# Substitutions in a nanobody modelled against a YolD-like protein

The target is a YolD-like family protein from Virgibacillus: MQDRGTIKWTASTMMMPEQTAMLKKYFAETEHKEKPILDEQQLADINMKLQCALHNDLTVKVKHFKNHDYYHVKGKLKMINSKRCTLQLNDADHTEIAFENLLDVTVL

The starting nanobody, numbered sequentially rather than by an antibody scheme, is: QVQLVESGGGLVQAGDSLRLSCAASGRTSSIIIMGWFRQAPGKERERVASILTGGGGTDYADSVKGRFTISRDNAKRTLYLQMNTLKPEDTAVYYCAAQLINGYDYWGQGTQVTVSS

This is the structural model for those sequences.
Amino acid sequence: MQDRGTIKWTASTMMMPEQTAMLKKYFAETEHKEKPILDEQQLADINMKLQCALHNDLTVKVKHFKNHDYYHVKGKLKMINSKRCTLQLNDADHTEIAFENLLDVTVL
Amino acid sequence: QVQLVESGGGLVQAGDSLRLSCAASGRTSSIIIMGWFRQAPGKERERVASILTGGGGTDYADSVKGRFTISRDNAKRTLYLQMNTLKPEDTAVYYCAAQLINGYDYWGQGTQVTVSS
């Protein structure tokens, strides 16, 4: 039971793999975007624009967070789904966005 | 911060009506959906009804359609649930809930509704 047997040269070898892992992690982290924290005014603005666009059948451009990156989608609002807490658009892909991933809304 | 305070619960007979109220206070500008939930003893909390704060959308659980009506007074920031033709199965603690655009939600403390046969 031994002795987990790490031989002395293994520490030197392990440093080489560690340097490789650090480089891979650096590249991944520099490409990933973080989900921003919206303040109360930004949240109120988004809420107002969505409800206005829904009532007046306006086209919106929606910025949302997905897979560590920011995406935009444009279209009229199909509905605000109160069961799933999502926004649904009448775009080509029938995009559905959870409220927690909404970042910005622009009425076009 | 949002605070929700329910009122209007009580003990009634089957067939009676009750109107629940929920006063919302605090930073309510980012609330996009409000709703009523209920929890009977030994059961999971279930959605009863929901409404878009900007108007134009309500949704009801099948068990209450045609009997319950959700509504909102924009000026008073008050949510209502009109419960008609009450049944013993409607006995539960009723909770007011608010969903914010950032995905967070807030809950009231609940109000007991008891319907005796």

All structures and outcomes here are computed rather than measured, with each effect drawn from a comparison of modelled interfaces.

## 1. G55L

What happens when leucine replaces Gly55 in the binder's CDR2?

Prediction: The mutant underperforms the starting design in silico, so the start remains the baseline. Gly55 only grazes the target's Gln51. With leucine there, the model cannot place the nanobody reliably, which leaves no new contacts to explain the loss.

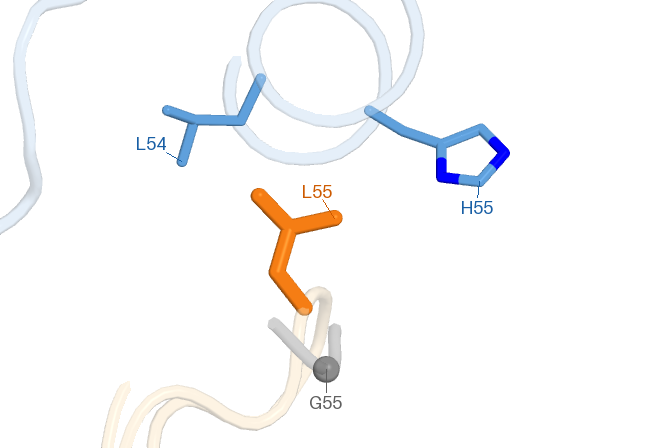
G55L is shown near the target's Leu54 and His55, with the old side chain in gray, the new one in orange and target residues in blue. Here and below, any dashes link polar atoms that lie close in one sampled model; the discussion ignores those that don't recur across predictions.

## 2. I33E + L52A + T53V + G55D

How does the binder fare with two acids, an alanine and a valine across CDR1 and CDR2?

Prediction: By the model, it is less likely to bind. In the baseline, Ile33 rests on the target's Ser82 and Phe99, and Leu52 on its Ile80. Thr53 hydrogen-bonds to the target's Gln51, which Gly55 grazes. The mutant has no dependable pose; lost nonpolar surface, the missing hydroxyl or the new charges could each contribute.

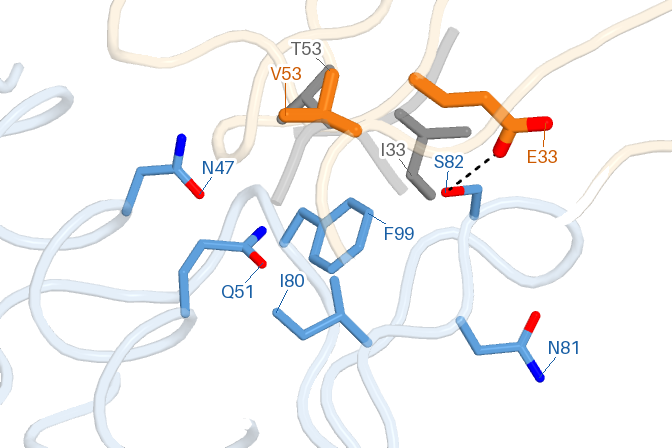
I33E and T53V are shown with the target's Gln51, Ile80, Ser82 and Phe99.

## 3. I32S + L52A + G54S + L100G

What if a hydrophobic side chain shrinks in each binder CDR while Gly54 becomes serine?

Prediction: This mutant underperforms by a wide margin in silico. The baseline covers the target's Ile80 with Ile32 and Leu52, and its Phe99 with Ile32 and, marginally, Leu100. Gly54's backbone hydrogen-bonds to the target's Gln51. No convincing complex emerges for the mutant, plausibly because the hydrophobic cover is stripped away, though no substitution is tested alone.

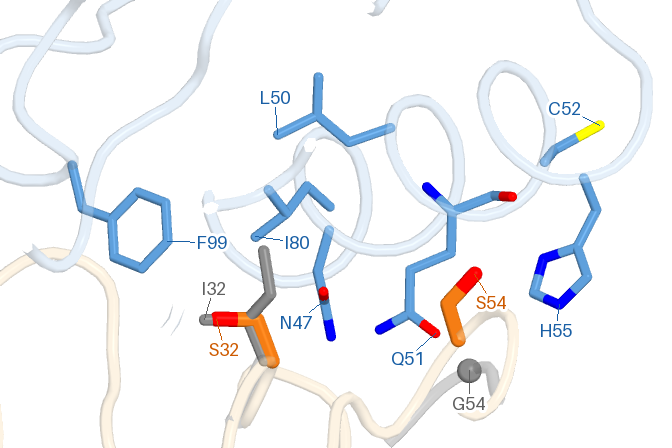
I32S and G54S are overlaid on the baseline pose, near the target's Gln51, Ile80 and Phe99.

## 4. G55Y

What does tyrosine do at position 55 of the binder's CDR2?

Prediction: The mutant is far more likely to bind, by the model, and becomes the baseline. Where glycine hardly reached the target, Tyr55 lies against its Gln51, Cys52 and His55. Since leucine lost ground here, bulk alone seems insufficient; a flat ring with a polar tip may suit this partly polar helix surface.

Elsewhere, the binder's Ile32 gains contact with target Gln51, and its Gln99 hydrogen-bonds to the backbone of target Ser82. In exchange, the binder's Ile33 leaves target Phe99, its Ile101 leaves target Ile46, and its Ser50 loses a hydrogen bond to target Ser82.

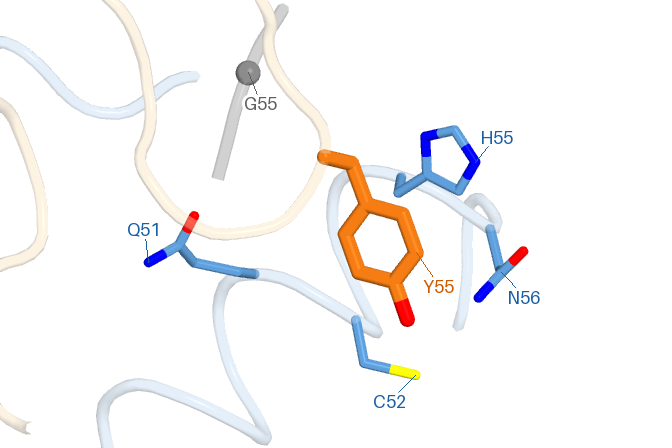
G55Y is shown with the target's Gln51, Cys52, His55 and Asn56.

## 5. R27H + S29N + Y55L + I101Y

What follows from two polar swaps in CDR1, leucine in CDR2 and tyrosine in CDR3?

Prediction: In silico, the mutant underperforms heavily. The substitutions touch Arg27's salt bridge to target Glu40, Ser29's backbone hydrogen bond to target Asn47, and Tyr55's seat on the helix. Ile101 sits among the target's Leu43, Leu50, Phe99 and Leu102, where tyrosine may be too large. Without a trustworthy pose, the blame cannot be divided.

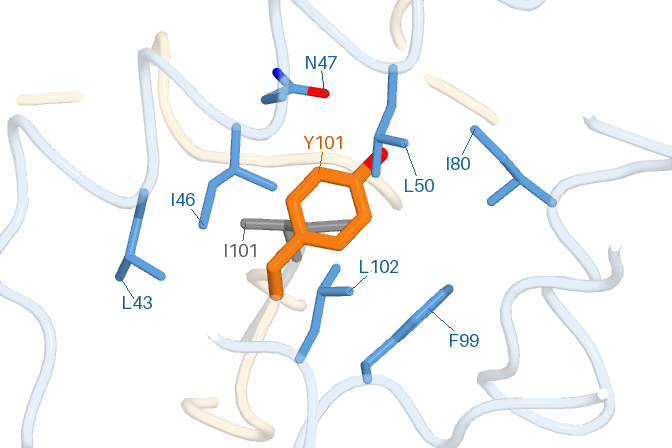
I101Y is shown among the target's Leu43, Leu50, Phe99 and Leu102.

## 6. S30A + I31V + I32E + Y55F

Suppose three consecutive CDR1 residues change and the binder's Tyr55 becomes phenylalanine: what then?

Prediction: Binding is far less likely, by the model. In the baseline, Ser30 meets target Leu43, Ile31's backbone bonds to target Asn47, and Ile32 lies against the target's Gln51, Ile80 and Phe99. Burying glutamate in that largely nonpolar spot is a plausible cost. The mutant's placement is uncertain, however, and the effect of removing Tyr55's hydroxyl cannot be separated out.

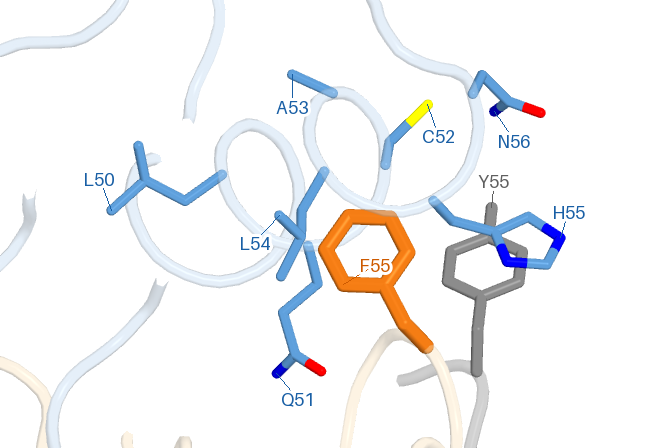
Y55F is overlaid on the baseline pose, beside the target's Gln51, Cys52 and His55.

## 7. R27K + I101V

Do two conservative substitutions, in CDR1 and CDR3, make a difference?

Prediction: The mutant outperforms the baseline in silico, and both substitutions carry forward. Lys27 still touches the target's Glu40 but lacks arginine's salt bridge. Val101 keeps the target's Leu43 and gains its Ile46, while leaving its Leu50, Phe99 and Leu102. These contacts do not readily explain the gain, and neither substitution can be credited alone.

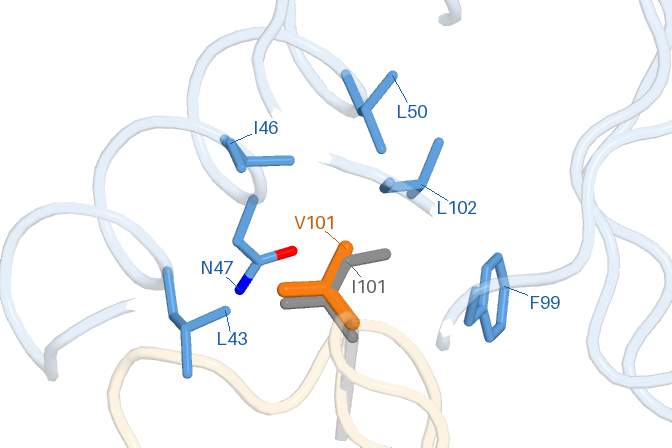
I101V is shown with the target's Leu43, Ile46, Leu50 and Phe99.

## 8. S29R + S30T + L52F + G54I

What happens when four side chains in CDR1 and CDR2 all grow?

Prediction: The model finds this mutant more likely to bind, making it the new baseline. Arg29 keeps the backbone bond to target Asn47, adds a hydrogen bond to target Gln41 and leans on target Ala44. Thr30 reaches the target's Glu40 as well as its Leu43.

In CDR2, Phe52 extends from the target's Ile80 to its Gln51 and Leu54. Ile54 retains the backbone bond to target Gln51 and lays a side chain against that residue and the target's Met48. Broader coverage of the helix probably underlies the joint gain.

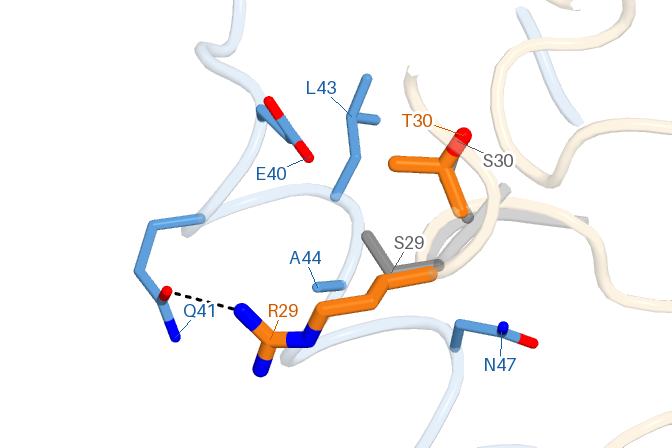
S29R and S30T are shown with the target's Glu40, Gln41, Leu43, Ala44 and Asn47.

## 9. T30W + V101I

How does tryptophan in CDR1 combine with a return to isoleucine in CDR3?

Prediction: The pair greatly underperforms in silico. In this baseline, Thr30 contacts the target's Glu40 and Leu43, and Val101 its Leu43 and Asn47. The mutant cannot be positioned with confidence. Isoleucine was accommodated in earlier designs, so crowding by tryptophan is a reasonable suspicion, though unproven.

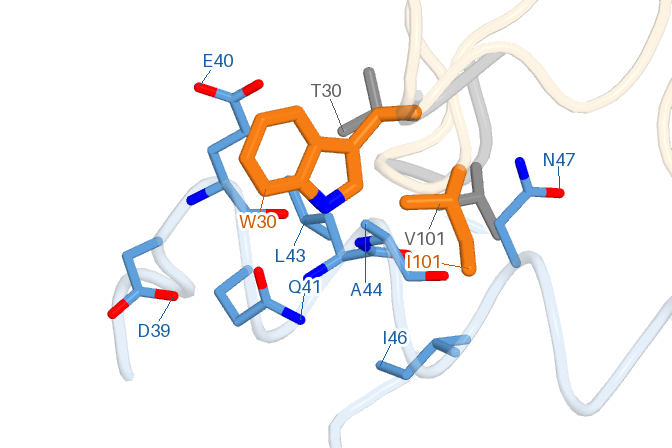
T30W and V101I are overlaid on the baseline pose, near the target's Glu40, Leu43 and Asn47.

## 10. Q99L

What comes of exchanging polar Gln99 in CDR3 for leucine?

Prediction: The mutant is more likely to bind, by the model, and Leu99 joins the baseline. Like glutamine, it rests on the target's Ser82, Cys85 and Phe99, but the hydrogen bond to Ser82's backbone is gone. A nonpolar side chain may suit this patch enough to outweigh that bond. Meanwhile, the binder's Tyr55 trades packing against target Gln51 and Cys52 for contact with target Leu54 and a backbone hydrogen bond to Gln51.

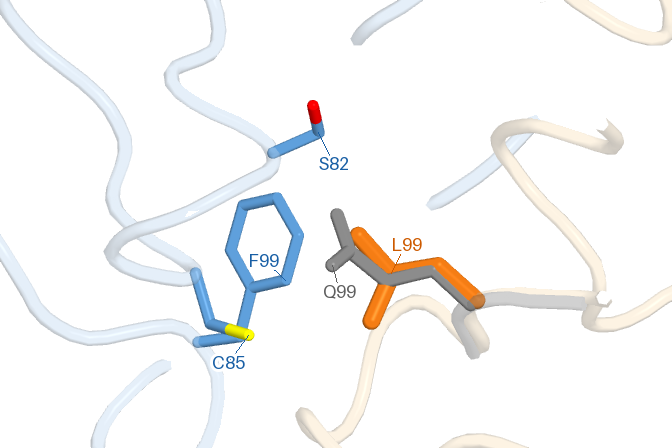
Q99L is shown with the target's Ser82, Cys85 and Phe99.

## 11. R29M

What if CDR1's Arg29 becomes methionine, long but uncharged?

Prediction: It underperforms the baseline in silico. The backbone bond to target Asn47 survives, but the hydrogen bond to target Gln41 and the contact with target Ala44 disappear, which probably explains the decline. Farther off, the binder's Ile32 gains target Leu50 and its Ile33 gains target Ile80. Its Tyr55 returns to packing against target Gln51, giving up the backbone bond and target Leu54.

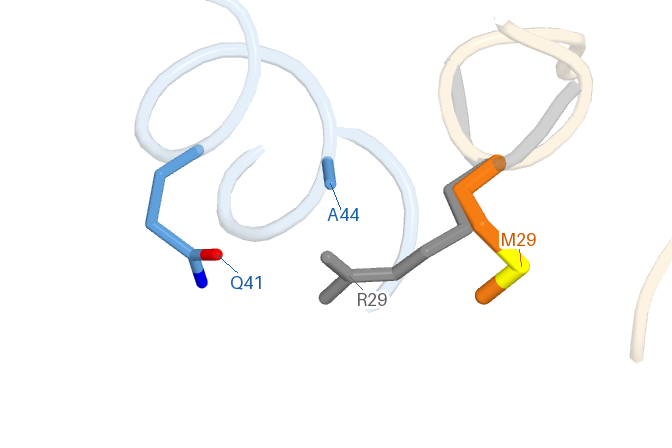
R29M is shown with the target's Gln41 and Ala44.

## 12. I32L

Does it matter where the side chain branches at position 32 of CDR1?

Prediction: By the model, the mutant is about as likely to bind, and the baseline keeps Ile32. Leucine preserves the backbone bond to target Gln51 and the packing against that residue and target Phe99, while losing target Ile80. Either aliphatic shape appears acceptable.

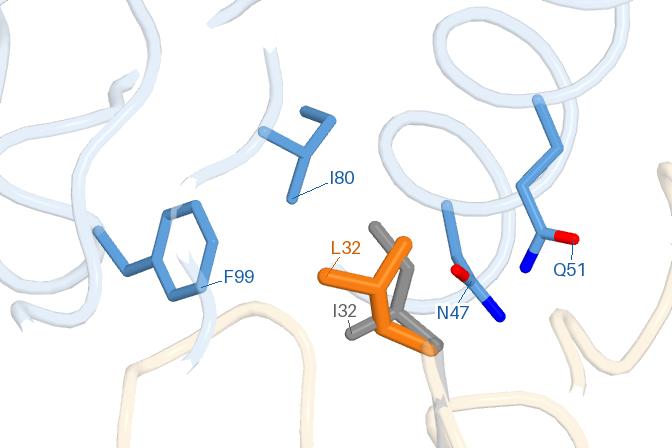
I32L is shown with the target's Asn47, Gln51, Ile80 and Phe99.

## 13. R29I + I33L + L99F + G103E

How do two aliphatic substitutions in CDR1 fare alongside a ring and an acid in CDR3?

Prediction: Together they underperform sharply in silico. Ile29 touches the target's Glu40 and Ala44 and keeps the backbone bond to its Asn47, but loses the bond to its Gln41. Phe99 of the binder only skims target Cys85, giving up leucine's packing, perhaps because the ring fits poorly. Binder positions 33 and 103 stay peripheral, although Glu103 now brushes the like-charged target Glu100. Several causes remain possible.

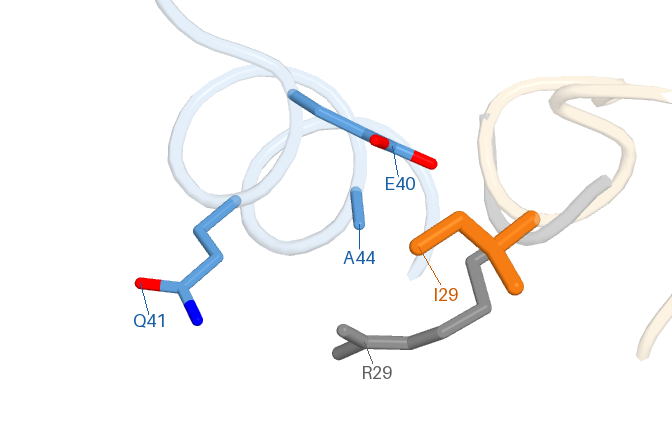
R29I is shown with the target's Glu40, Gln41 and Ala44.

## 14. V101L

What does leucine do in place of Val101 in CDR3?

Prediction: The mutant is much less likely to bind, by the model. Valine touches the target's Leu43 and Asn47; leucine leaves Leu43, keeps Asn47 and reaches the target's Ile46, Leu50, Phe99 and Leu102. The binder's Tyr55 also regains packing against target Gln51. The wider contacts do not explain the loss, although valine's compact, beta-branched shape may fit with less strain.

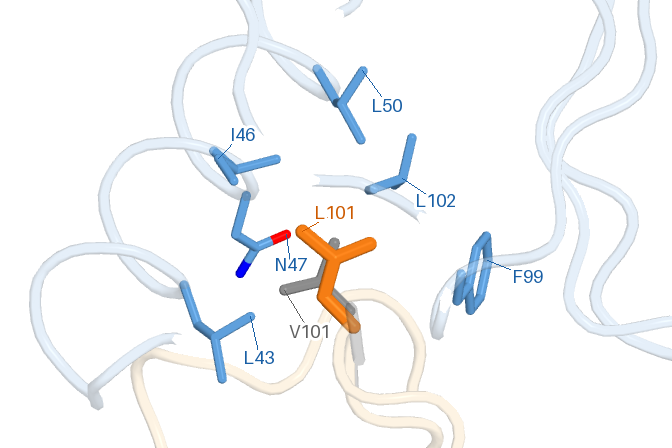
V101L is shown among the target's Leu43, Ile46, Asn47, Leu50, Phe99 and Leu102.

## 15. Y55G

With the rest of CDR2 now altered, what happens if Tyr55 reverts to glycine?

Prediction: The reversion underperforms in silico. Tyr55 lies on the target's Leu54 and His55 and makes a backbone bond to its Gln51, whereas glycine merely brushes His55. Target Gln51 also loses its backbone bond from the binder's Ile32 and its contact with Phe52, suggesting that tyrosine helps seat nearby residues.

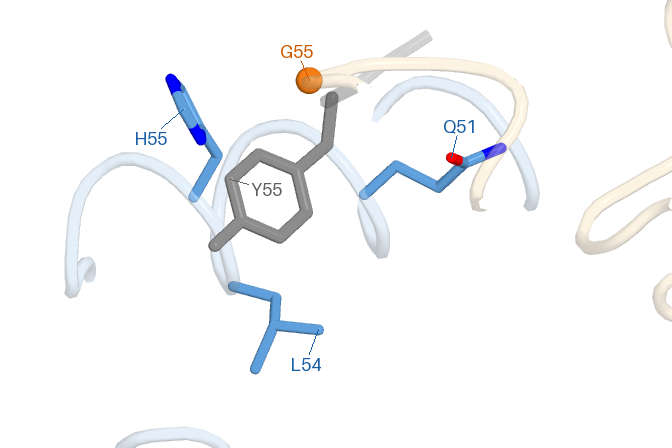
Y55G is shown with the target's Gln51, Leu54 and His55.

## 16. T30Q + I33F + I54L + Y55R

What results from glutamine and phenylalanine in CDR1, with leucine and arginine in CDR2?

Prediction: The model rates this mutant less likely to bind. Gln30 keeps target Leu43 and trades target Ala44 for Glu40. Phe33 settles onto the target's Ile80 and Ser82, which isoleucine only grazed, and the binder's Leu54 reproduces Ile54's contacts. Arg55 retains only target His55, and both it and Ile32 lack their backbone bonds to target Gln51. Losing tyrosine is a likely contributor, given the glycine reversion.

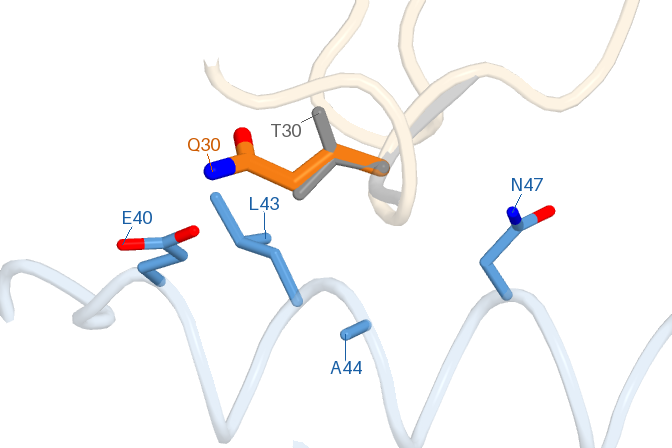
T30Q is shown with the target's Glu40, Leu43, Ala44 and Asn47.

## 17. V101T

How does threonine, similar in shape but polar, compare with Val101 in CDR3?

Prediction: In silico, it underperforms. Thr101 keeps the target's Asn47 but exchanges its Leu43 for its Ile46, while the binder's Ile32 gains target Leu50. With size nearly unchanged, the likely cost is a hydroxyl in mostly hydrophobic surroundings.

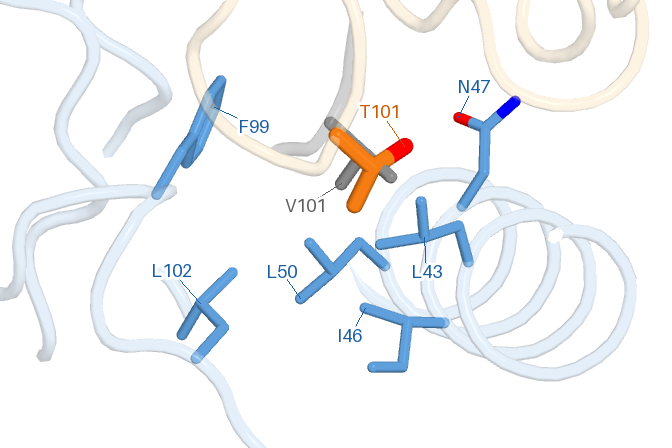
V101T is shown with the target's Leu43, Ile46, Asn47 and Leu50.

## 18. T30D + N102E

What happens when CDR1 and CDR3 each receive an acidic side chain?

Prediction: The mutant is far less likely to bind, by the model, and the baseline stands. The binder's Thr30 and Asn102 both rest on target Leu43, and Thr30 also meets target Ala44. No reliable pose is found for the mutant. Carboxylates may be costly against that leucine and could be repelled by the target's nearby Glu40.

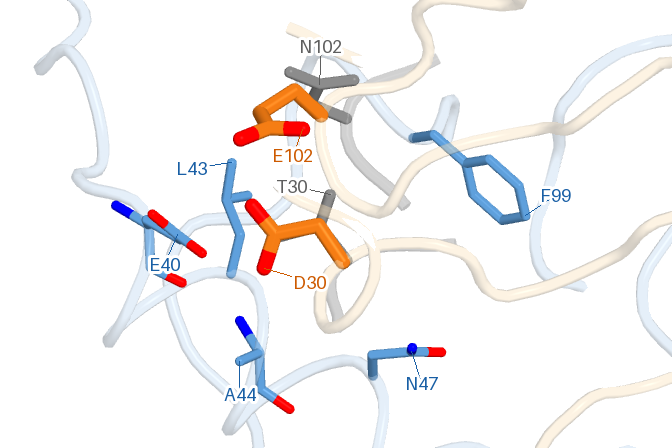
T30D and N102E are overlaid on the baseline pose, near the target's Glu40, Leu43 and Ala44.

## What this target wants from a binder

The best design overall carries R27K + S29R + S30T + L52F + G54I + G55Y + Q99L + I101V. It far outperforms the start in silico, with a confidently modelled interface.

Its sequence is: QVQLVESGGGLVQAGDSLRLSCAASGKTRTIIIMGWFRQAPGKERERVASIFTIYGGTDYADSVKGRFTISRDNAKRTLYLQMNTLKPEDTAVYYCAALLVNGYDYWGQGTQVTVSS

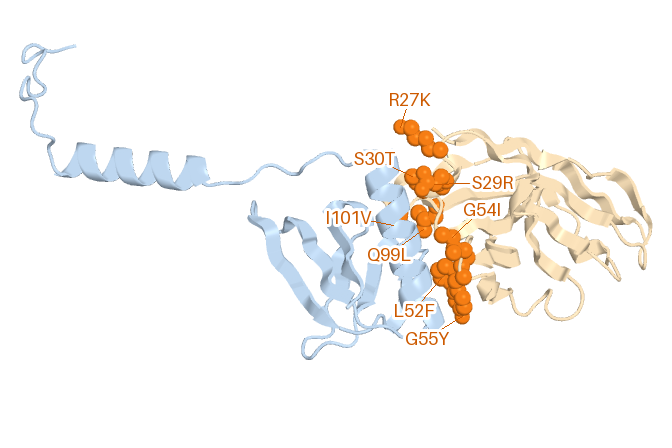
The whole final complex shows the target in pale blue and the binder in pale orange, with side chains that differ from the start as orange spheres.

The predictions favor a binder that follows the target's helix from Glu40 to His55, making backbone hydrogen bonds to its Asn47 and Gln51. Single substitutions support tyrosine at binder position 55, leucine at 99, compact nonpolar valine at 101, and arginine at 29, which reaches target Gln41. Isoleucine or leucine serves at 32, against target Phe99. The binder's Lys27, Thr30, Phe52 and Ile54 are supported only in combinations.

The predictions disfavor glycine or leucine at binder position 55, methionine at 29, and leucine or threonine at 101. With less certainty about individual causes, they also argue against acidic side chains on the binding face, large rings at 30, 99 or 101, and thinning the hydrophobic cover over the target's Ile80 and Phe99.